Fitting an antibody to a bacterial nucleotidyltransferase substrate binding protein

How does an antibody grip a surface that mixes charges, greasy side chains and exposed backbone? The site on this target, a bacterial nucleotidyltransferase substrate binding protein, has all three, spread over loops and helices. A binder must cover nonpolar patches while offering partners to the polar groups it removes from water.

Target sequence: MEYDLYRSAVIKEFEIILEQSGKLLKKILLPYFHSKKAVDRLVFKDIFRYAGQHGLLNIEEVERWLNYRDNRNITAHDYGFDLAEHTIPLIPLFIEDVNKLIMVINNESQG

Starting antibody Fv: VH: EVKLHQSGAELVNPGASVKISCKAPGYNIIYRGIEWVKQRPGHGLEWIGEIRPYRGSTNYNEKFKDKATFTADTSSNTAYMQLSSLTSDDSAVYYCAKGALEYWGQGTTVTVSS VL: DIELTQSPSSMYASLGERVTITCKASQDISNMLNWFQQKPGKSPKTLIYHTSKLKDGVPSRFSGSGSGQDYSLIISSLEFEDMGIYYCLQSSKYPKTFGGGTKLELK

In silico complex, binder last:
Amino acid sequence: MEYDLYRSAVIKEFEIILEQSGKLLKKILLPYFHSKKAVDRLVFKDIFRYAGQHGLLNIEEVERWLNYRDNRNITAHDYGFDLAEHTIPLIPLFIEDVNKLIMVINNESQG
Amino acid sequence: EVKLHQSGAELVNPGASVKISCKAPGYNIIYRGIEWVKQRPGHGLEWIGEIRPYRGSTNYNEKFKDKATFTADTSSNTAYMQLSSLTSDDSAVYYCAKGALEYWGQGTTVTVSS
Amino acid sequence: DIELTQSPSSMYASLGERVTITCKASQDISNMLNWFQQKPGKSPKTLIYHTSKLKDGVPSRFSGSGSGQDYSLIISSLEFEDMGIYYCLQSSKYPKTFGGGTKLELK
Repeated sequence: MEYDLYRSAVIKEFEIILEQSGKLLKKILLPYFHSKKAVDRLVFKDIFRYAGQHGLLNIEEVERWLNYRDNRNITAHDYGFDLAEHTIPLIPLFIEDVNKLIMVINNESQG
Repeated sequence: EVKLHQSGAELVNPGASVKISCKAPGYNIIYRGIEWVKQRPGHGLEWIGEIRPYRGSTNYNEKFKDKATFTADTSSNTAYMQLSSLTSDDSAVYYCAKGALEYWGQGTTVTVSS
Repeated sequence: DIELTQSPSSMYASLGERVTITCKASQDISNMLNWFQQKPGKSPKTLIYHTSKLKDGVPSRFSGSGSGQDYSLIISSLEFEDMGIYYCLQSSKYPKTFGGGTKLELK
């Protein structure tokens, strides 16, 4: 019970941070699009692909962010144990990638 | 508009090295980095690699990893590519570019004398 | 390495003609494909990124389409200033690779 609660909390924070990362990148990408509607319609993975196309992320970073998205999309009838086994090993690298993304976003927002 | 300014043409002897500079005034190379491309007549465009100083990372095309070395001087906002052990196959125009090849420098012609 | 095969390698076309240049990747590149134009003695100029997104300032007669392994650049009505060499580039996998180019000449 307590073990399952910790794993569920980690998975929830991963999902929240991943979603927020996409939203922040949309704001940075806005100047490359003719309207806010065009940016708002971007599929989540394409947010990161466009970031790569404009040099905000390199190819390996884009691939990792797409993989993080795939891990988030594991279906509801997967057992929580199986989801945690796929996601928990990614957390150290995910934290590093989030920190790098924050630095990119901060540099672009100043500019 | 950011303009990339490359160092001038080089005429060099076989076996020598050359260092090409790429200045990016108004563009912070620390965060977005710089990419390098080779163009020979009849060989089209070849991606050499990229440098991203704030990540401390470089990514080389395997074909060029023993030929090219990337560095950057963040205080002067300048990226460099050194080409070593030059041969006639290294005679080409070399470009720097920013923003995932979105904007290109004017090119630097390197001619290796035979 | 991902190979990009451009077709044709060169072509002649008349003013006002619709021109299509194709780029076939050796594997799926998930729309991570750019198009460039290079005029003699000039640096390459980006036309299109992410398959179909026109760069600001590029005339609307240029368009791009495709998915998976198969991509196209279309010039709806050829103009004199469109003469030059066109390259595709994939940025899905390291190393980034260019197509062999398509030389477009006035008929």

Numbering runs sequentially along each chain. Every structure and outcome here reflects a computed view of the interface, not a laboratory measurement. Each step makes substitutions in the best design so far, the incumbent.

Step 1. Q: Is heavy-chain G99L+A100Q predicted to improve on the incumbent? A: No, it is a long way backward. In the incumbent's CDR-H3, G99 grazes target Q53, H54 and G55, while A100 rests against target Q53. The variant cannot be placed reliably on the target, so its contacts cannot tell us which substitution is responsible.

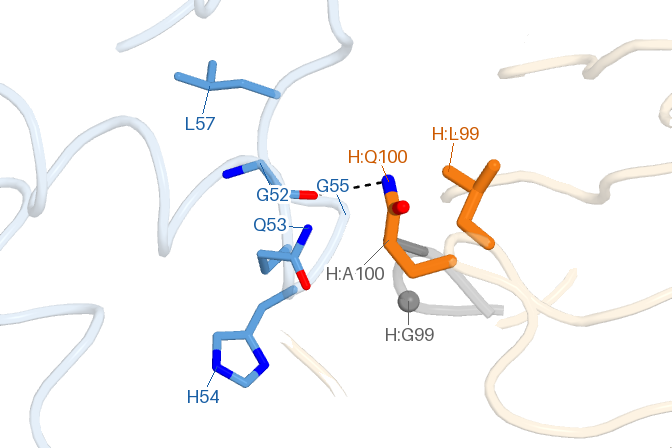
Heavy-chain G99L+A100Q near target Q53, H54 and G55, with old side chains gray, new ones orange and target residues blue. These views use one predicted model apiece and draw its polar contacts as dashes; some don't hold up in repeat predictions, and the text doesn't count them.

Step 2. Q: If you try heavy-chain R32K+R52K+G99T, what prediction for binding would you anticipate? A: A steep decline. R32 in CDR-H1 forms a salt bridge with target E108 and hydrogen-bonds to target Y32 and the H54 backbone. R52 in CDR-H2 bonds to the backbone of target G55 and L57. No dependable complex emerges afterward. Lysine keeps the charge but may miss arginine's spread of hydrogen-bond donors, though G99T could also contribute.

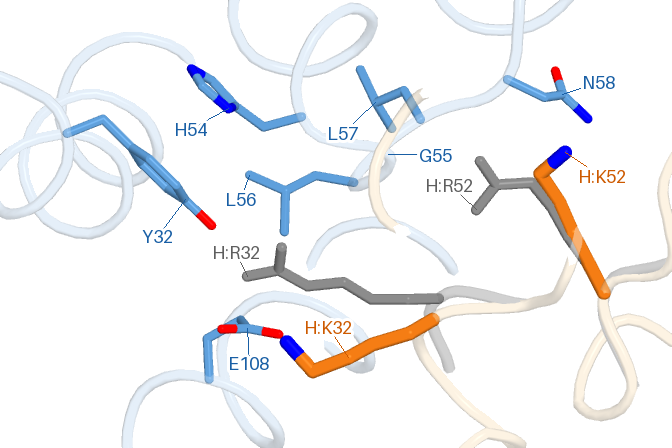
Heavy-chain R32K+R52K, overlaid on the earlier pose, near target H54, G55, L57 and E108.

Step 3. Q: Is heavy-chain R52W+R55Y expected to bind less or more avidly than the incumbent? A: More avidly, and both substitutions carry forward. In CDR-H2, position 52 trades its backbone hydrogen bonds for packing across target L56, L57 and N58. Position 55 gives up a salt bridge with target E61 and lies against target K100. Broad aromatic faces plausibly suit these leucines and the lysine's hydrocarbon stem, but the pair shares the credit.

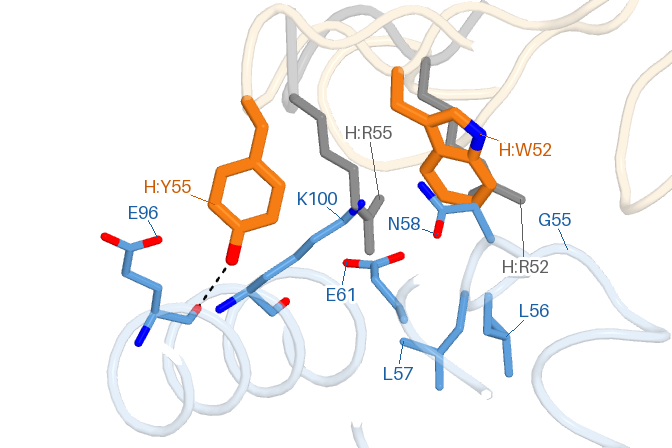
Heavy-chain R52W+R55Y near target L56, L57, N58, E61 and K100.

Step 4. Q: A quick check on heavy-chain R32W + light-chain S30Q+K93H: predicted gain, loss or wash? A: A large loss. The variant has no trustworthy placement. Light-chain S30 and K93 only brush the target, whereas heavy-chain R32 holds target E108 and the backbone of H54 and G55. Tryptophan cannot reproduce that charged network, making R32W the likeliest cause.

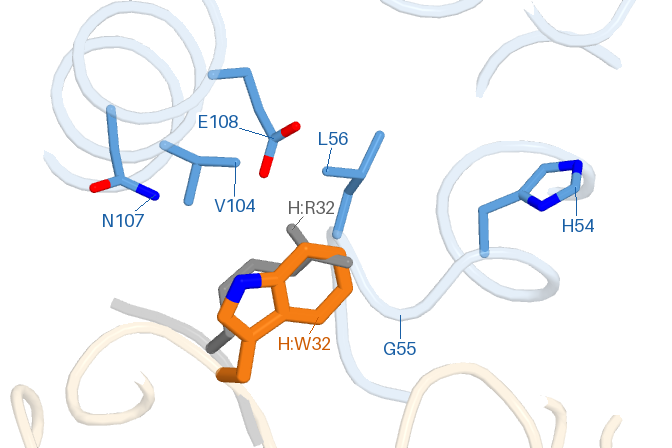
Heavy-chain R32W, overlaid on the earlier pose, near target H54, G55 and E108.

Step 5. Q: Would heavy-chain S57R+G99I + light-chain Y94F be a predicted improvement? A: No, it falls far behind. Heavy-chain S57 has no lasting contact and G99 only faint ones, while Y94 in CDR-L3 lies on target I59 and E60 and hydrogen-bonds to the I59 backbone. Phenylalanine lacks tyrosine's hydroxyl, which may matter, but the variant's position is too uncertain to establish a cause.

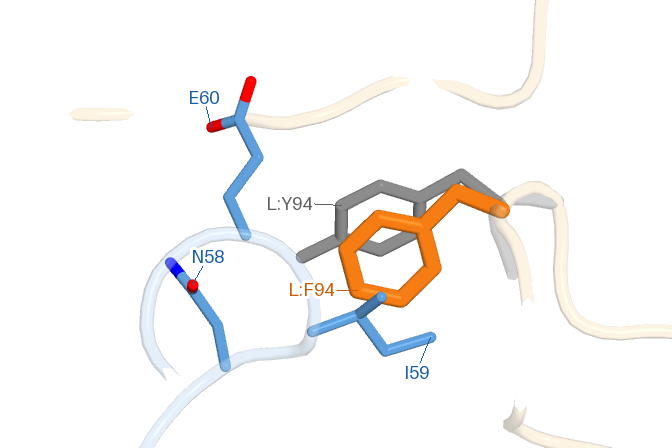
Light-chain Y94F, overlaid on the earlier pose, near target N58, I59 and E60.

Step 6. Q: What modelled outcome would you anticipate from heavy-chain R32L+Y54E? A: A severe decline. No convincing arrangement is found. Leucine cannot supply the arginine's hydrogen bonds or salt bridge, and in CDR-H2 a carboxylate replaces a ring that covers target K100 and M103. Either change could be costly.

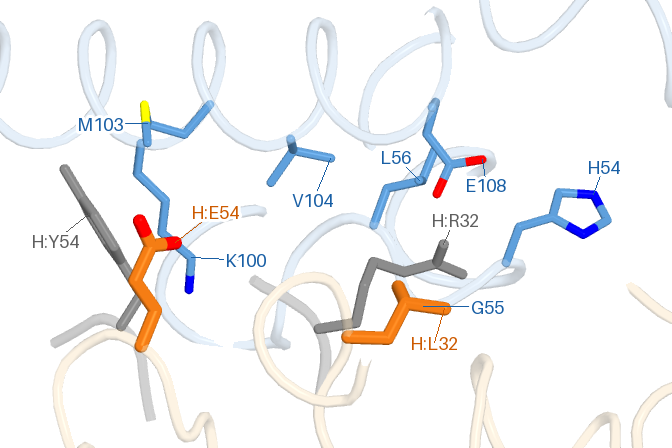
Heavy-chain R32L+Y54E, overlaid on the earlier pose, near target H54, K100, M103 and E108.

Step 7. Q: Is heavy-chain G99A + light-chain K53M predicted to bind less or more avidly? A: More avidly, so both join the incumbent. The alanine turns a glancing contact into packing on target G55. In CDR-L2, methionine gives up lysine's hydrogen bond to the target Y32 backbone and nestles against target Y32, F33 and Y50. A flexible, uncharged side chain probably suits this aromatic cluster, although neither substitution is tested alone.

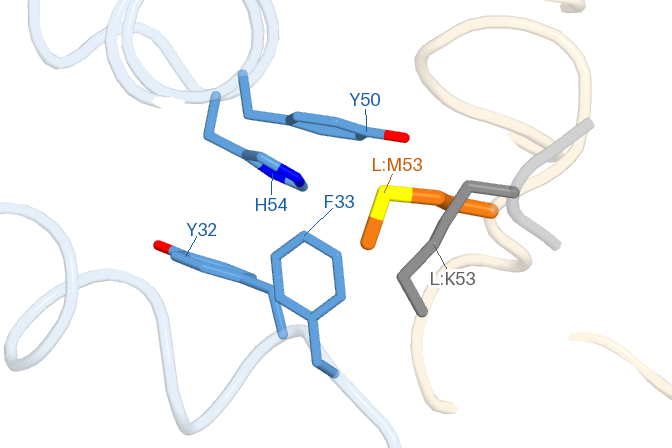
Light-chain K53M near target Y32, F33 and Y50.

Step 8. Q: Now light-chain Y49F+S91F: computed gain, loss or wash? A: Loss. Framework position 49 keeps its packing on target H54 and adds Q53, but position 91 in CDR-L3 exchanges a hydrogen bond to target Q53 for packing. That glutamine may prefer a small polar partner here, and its new bond to light-chain N34 apparently does not compensate.

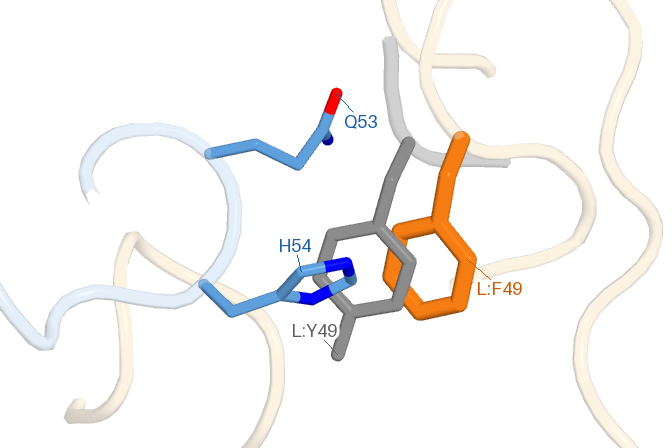
Light-chain Y49F near target Q53 and H54.

Step 9. Q: Is heavy-chain R32G + light-chain Y94G predicted to outdo the incumbent? A: No, it is a major setback. Glycine strips away the arginine that engages target H54, G55 and E108, and the tyrosine that covers target I59 and E60. Those losses, perhaps with added loop flexibility, may explain why no reliable complex is modelled.

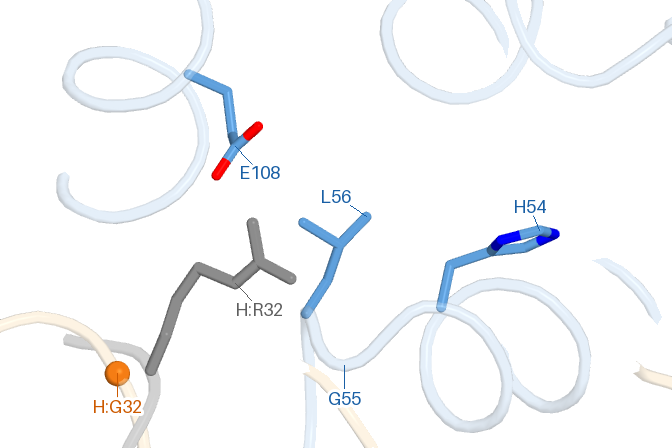
Heavy-chain R32G, overlaid on the earlier pose, near target H54, G55, L56 and E108.

Step 10. Q: If you try heavy-chain Y54R + light-chain K93R, what happens to predicted binding? A: It declines. The tyrosine hydrogen-bonds to target E96 and packs against E96 and K100, whereas its replacement leans only on target M103. Neighboring heavy-chain contacts with target E96 and K100 also disappear. Light-chain position 93 stays peripheral, which points toward Y54R.

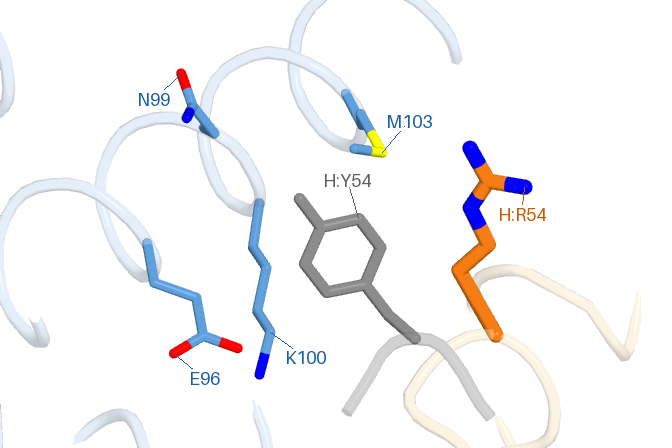
Heavy-chain Y54R near target E96, K100 and M103.

Step 11. Q: Should we expect heavy-chain A99K+A100S to bind less or more avidly? A: About equally avidly in the prediction, so the incumbent stays. The lysine loses alanine's packing on target G55, while the serine hydrogen-bonds to the target G52 backbone and packs on Q53 instead of H54. Gains and losses may cancel. Since lysine is accommodated here, size alone cannot explain the earlier setbacks involving heavy-chain position 99.

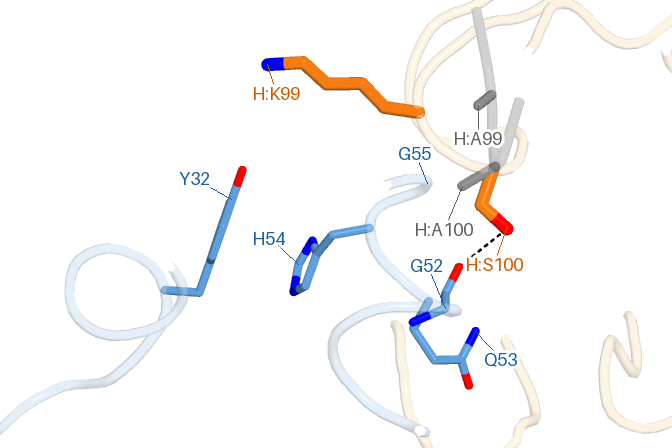
Heavy-chain A99K+A100S near target G52, Q53, H54 and G55.

Step 12. Q: A quick check on light-chain L33Q+Y49S: predicted gain, loss or wash? A: Wash, and neither is kept. Position 33 in CDR-L1 only skims target Q53 before and after. Serine at 49 gives up the ring's contact with target H54, suggesting that this packing contributes little.

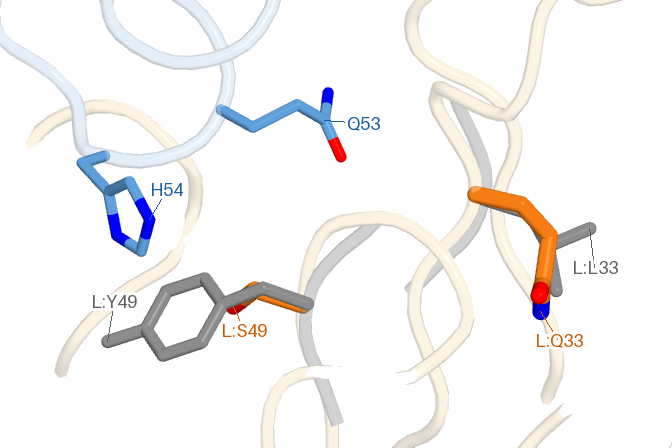
Light-chain L33Q+Y49S near target Q53 and H54.

Step 13. Q: Does the prediction put heavy-chain W52Y+Y55R ahead of the incumbent? A: No, far behind. In the incumbent, W52 spans target L56, L57, N58 and K100, while Y55 hydrogen-bonds to target E61 and D97 and packs against E61, E96 and K100. The variant finds no credible fit. Arginine might seem a natural partner for those acids, but the shapes of the two rings together may matter more than charge.

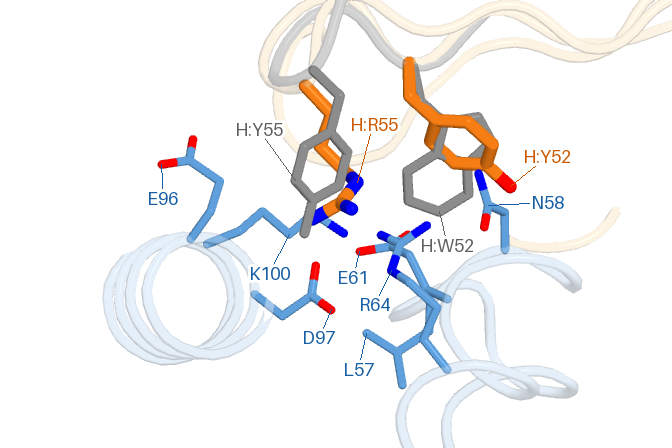
Heavy-chain W52Y+Y55R, overlaid on the earlier pose, near target L57, N58, E61, D97 and K100.

Step 14. Q: What computed outcome would you anticipate from heavy-chain Y31L+N59Y + light-chain S30D? A: An improvement, and all three carry forward. Leucine in CDR-H1 preserves the packing on target M103, V104 and N107. Tyrosine in CDR-H2 covers target N58 and E60, which asparagine scarcely reaches, and hydrogen-bonds to E60. Aspartate gives an idle CDR-L1 position a salt bridge with target R49. The added contacts plausibly explain the gain, though their shares are unknown.

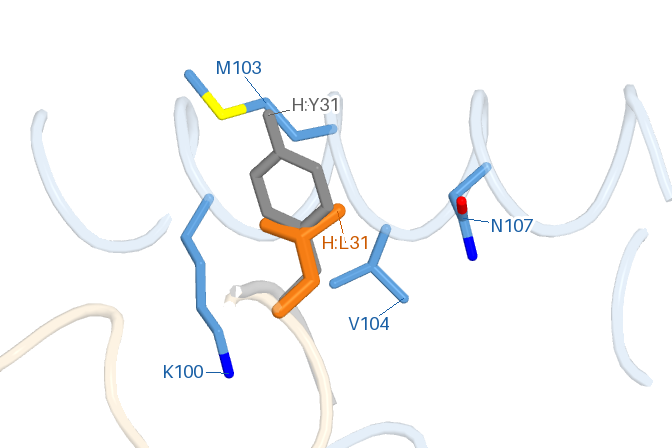
Heavy-chain Y31L near target K100, M103, V104 and N107.

Step 15. Q: Is heavy-chain W52I + light-chain M53T modelled as binding less or more avidly? A: Less avidly. Isoleucine keeps contact with target N58 but loses L56 and L57. Threonine merely grazes target Y32 and Y50 and loses F33. Both replacements seem too small to cover their nonpolar patches.

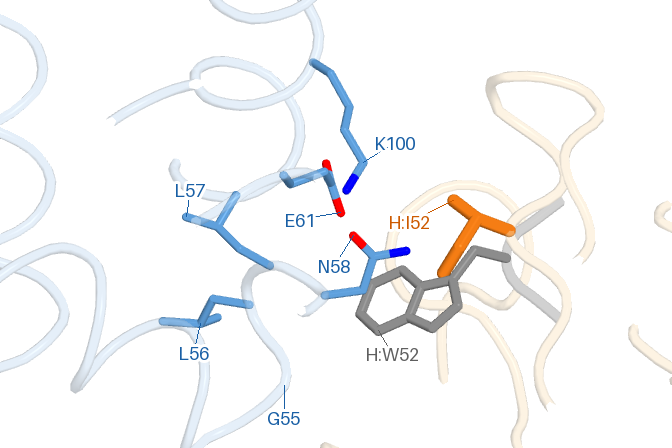
Heavy-chain W52I near target L56, L57 and N58.

Step 16. Q: Consider light-chain Y49F+Y94I: predicted gain, loss or wash? A: Loss. Phenylalanine still sits against target H54 and isoleucine against target I59, but the hydrogen bond to the I59 backbone is gone. That bond is a reasonable suspect, although Y49F also features in the decline at step 8 and cannot be cleared.

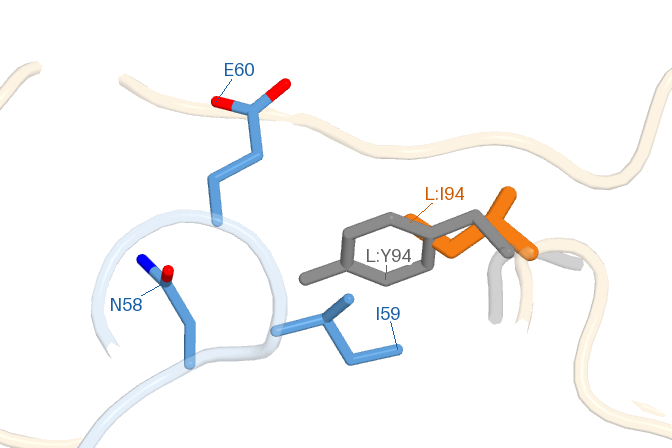
Light-chain Y94I near target N58, I59 and E60.

Step 17. Q: Is heavy-chain I30K + light-chain H50Y+K55Q predicted to be an improvement? A: No, it is roughly equal, and the incumbent stands. Heavy-chain position 30 and light-chain position 55 make no persistent contact in either form. The CDR-L2 tyrosine keeps histidine's packing on target Y50 and Q53, adding R49 and a backbone hydrogen bond to Q53. Light-chain M32 and M53 lose packing on target Q53 and Y32, respectively, perhaps offsetting this.

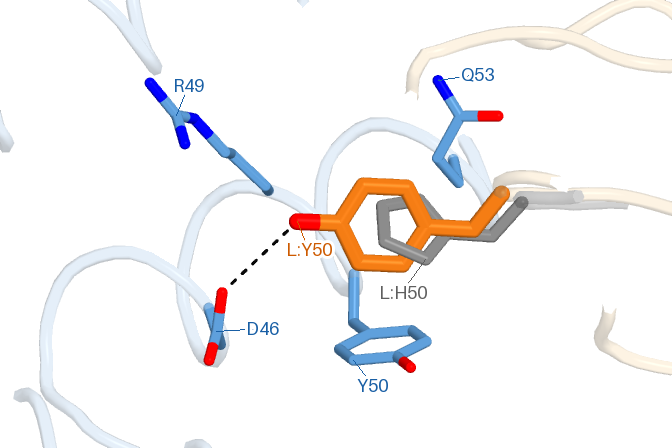
Light-chain H50Y near target R49, Y50 and Q53.

Step 18. Q: If you try just light-chain H50Y+K55Q, what prediction would you anticipate? A: Essentially no change, so neither is kept. The tyrosine again reaches target R49, and the same methionine contacts are lost. Comparison with step 17 suggests that heavy-chain I30K makes little difference.

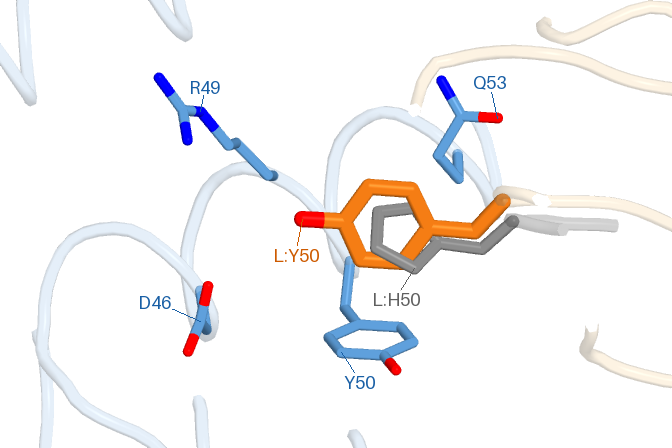
Light-chain H50Y near target D46, R49, Y50 and Q53.

The best design overall comes from step 14 and carries heavy-chain Y31L+R52W+R55Y+N59Y+G99A with light-chain S30D+K53M. It is predicted to be far better than the start, and its interface is modelled with confidence.

Final sequence: VH: EVKLHQSGAELVNPGASVKISCKAPGYNIILRGIEWVKQRPGHGLEWIGEIWPYYGSTYYNEKFKDKATFTADTSSNTAYMQLSSLTSDDSAVYYCAKAALEYWGQGTTVTVSS VL: DIELTQSPSSMYASLGERVTITCKASQDIDNMLNWFQQKPGKSPKTLIYHTSMLKDGVPSRFSGSGSGQDYSLIISSLEFEDMGIYYCLQSSKYPKTFGGGTKLELK

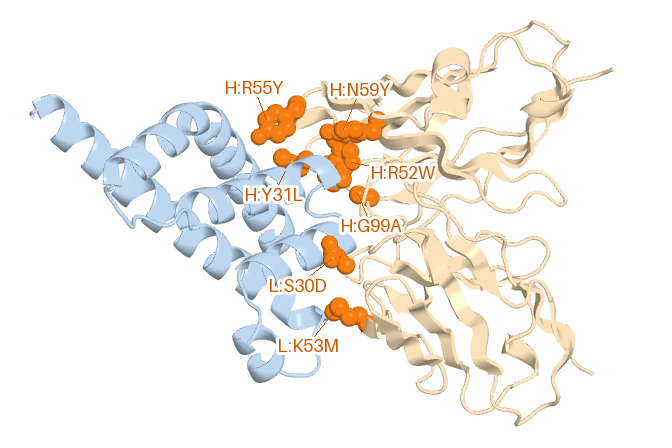
The whole final complex, with the target pale blue, the binder pale orange and side chains that differ from the start as orange spheres.

What does this target want from a binder? The predictions favor arginine at heavy-chain position 32, linking the backbone of target H54 and G55 with E108. Every variant replacing it fares far worse, though each has other substitutions too. They also favor an aromatic CDR-H2: tryptophan at 52 over target L56, L57 and N58, tyrosines at 54 and 55 along the target helix from E96 to M103, and tyrosine at 59 against target E60. Heavy-chain L31 covers target M103 and V104, and heavy-chain A99 fits against target G55.

On the light chain, the favored pattern is methionine at 53 for the target's aromatic cluster, aspartate at 30 opposite target R49, serine at 91 for target Q53, and tyrosine at 94 for the target I59 backbone. The predictions discourage shrinking the main packing residues, removing the hydrogen bonds at light-chain 91 and 94, or exchanging CDR-H2 rings for charges simply because opposite charges lie nearby. These preferences are inferred from combined substitutions, and a new contact may bring no benefit when its neighbors lose theirs.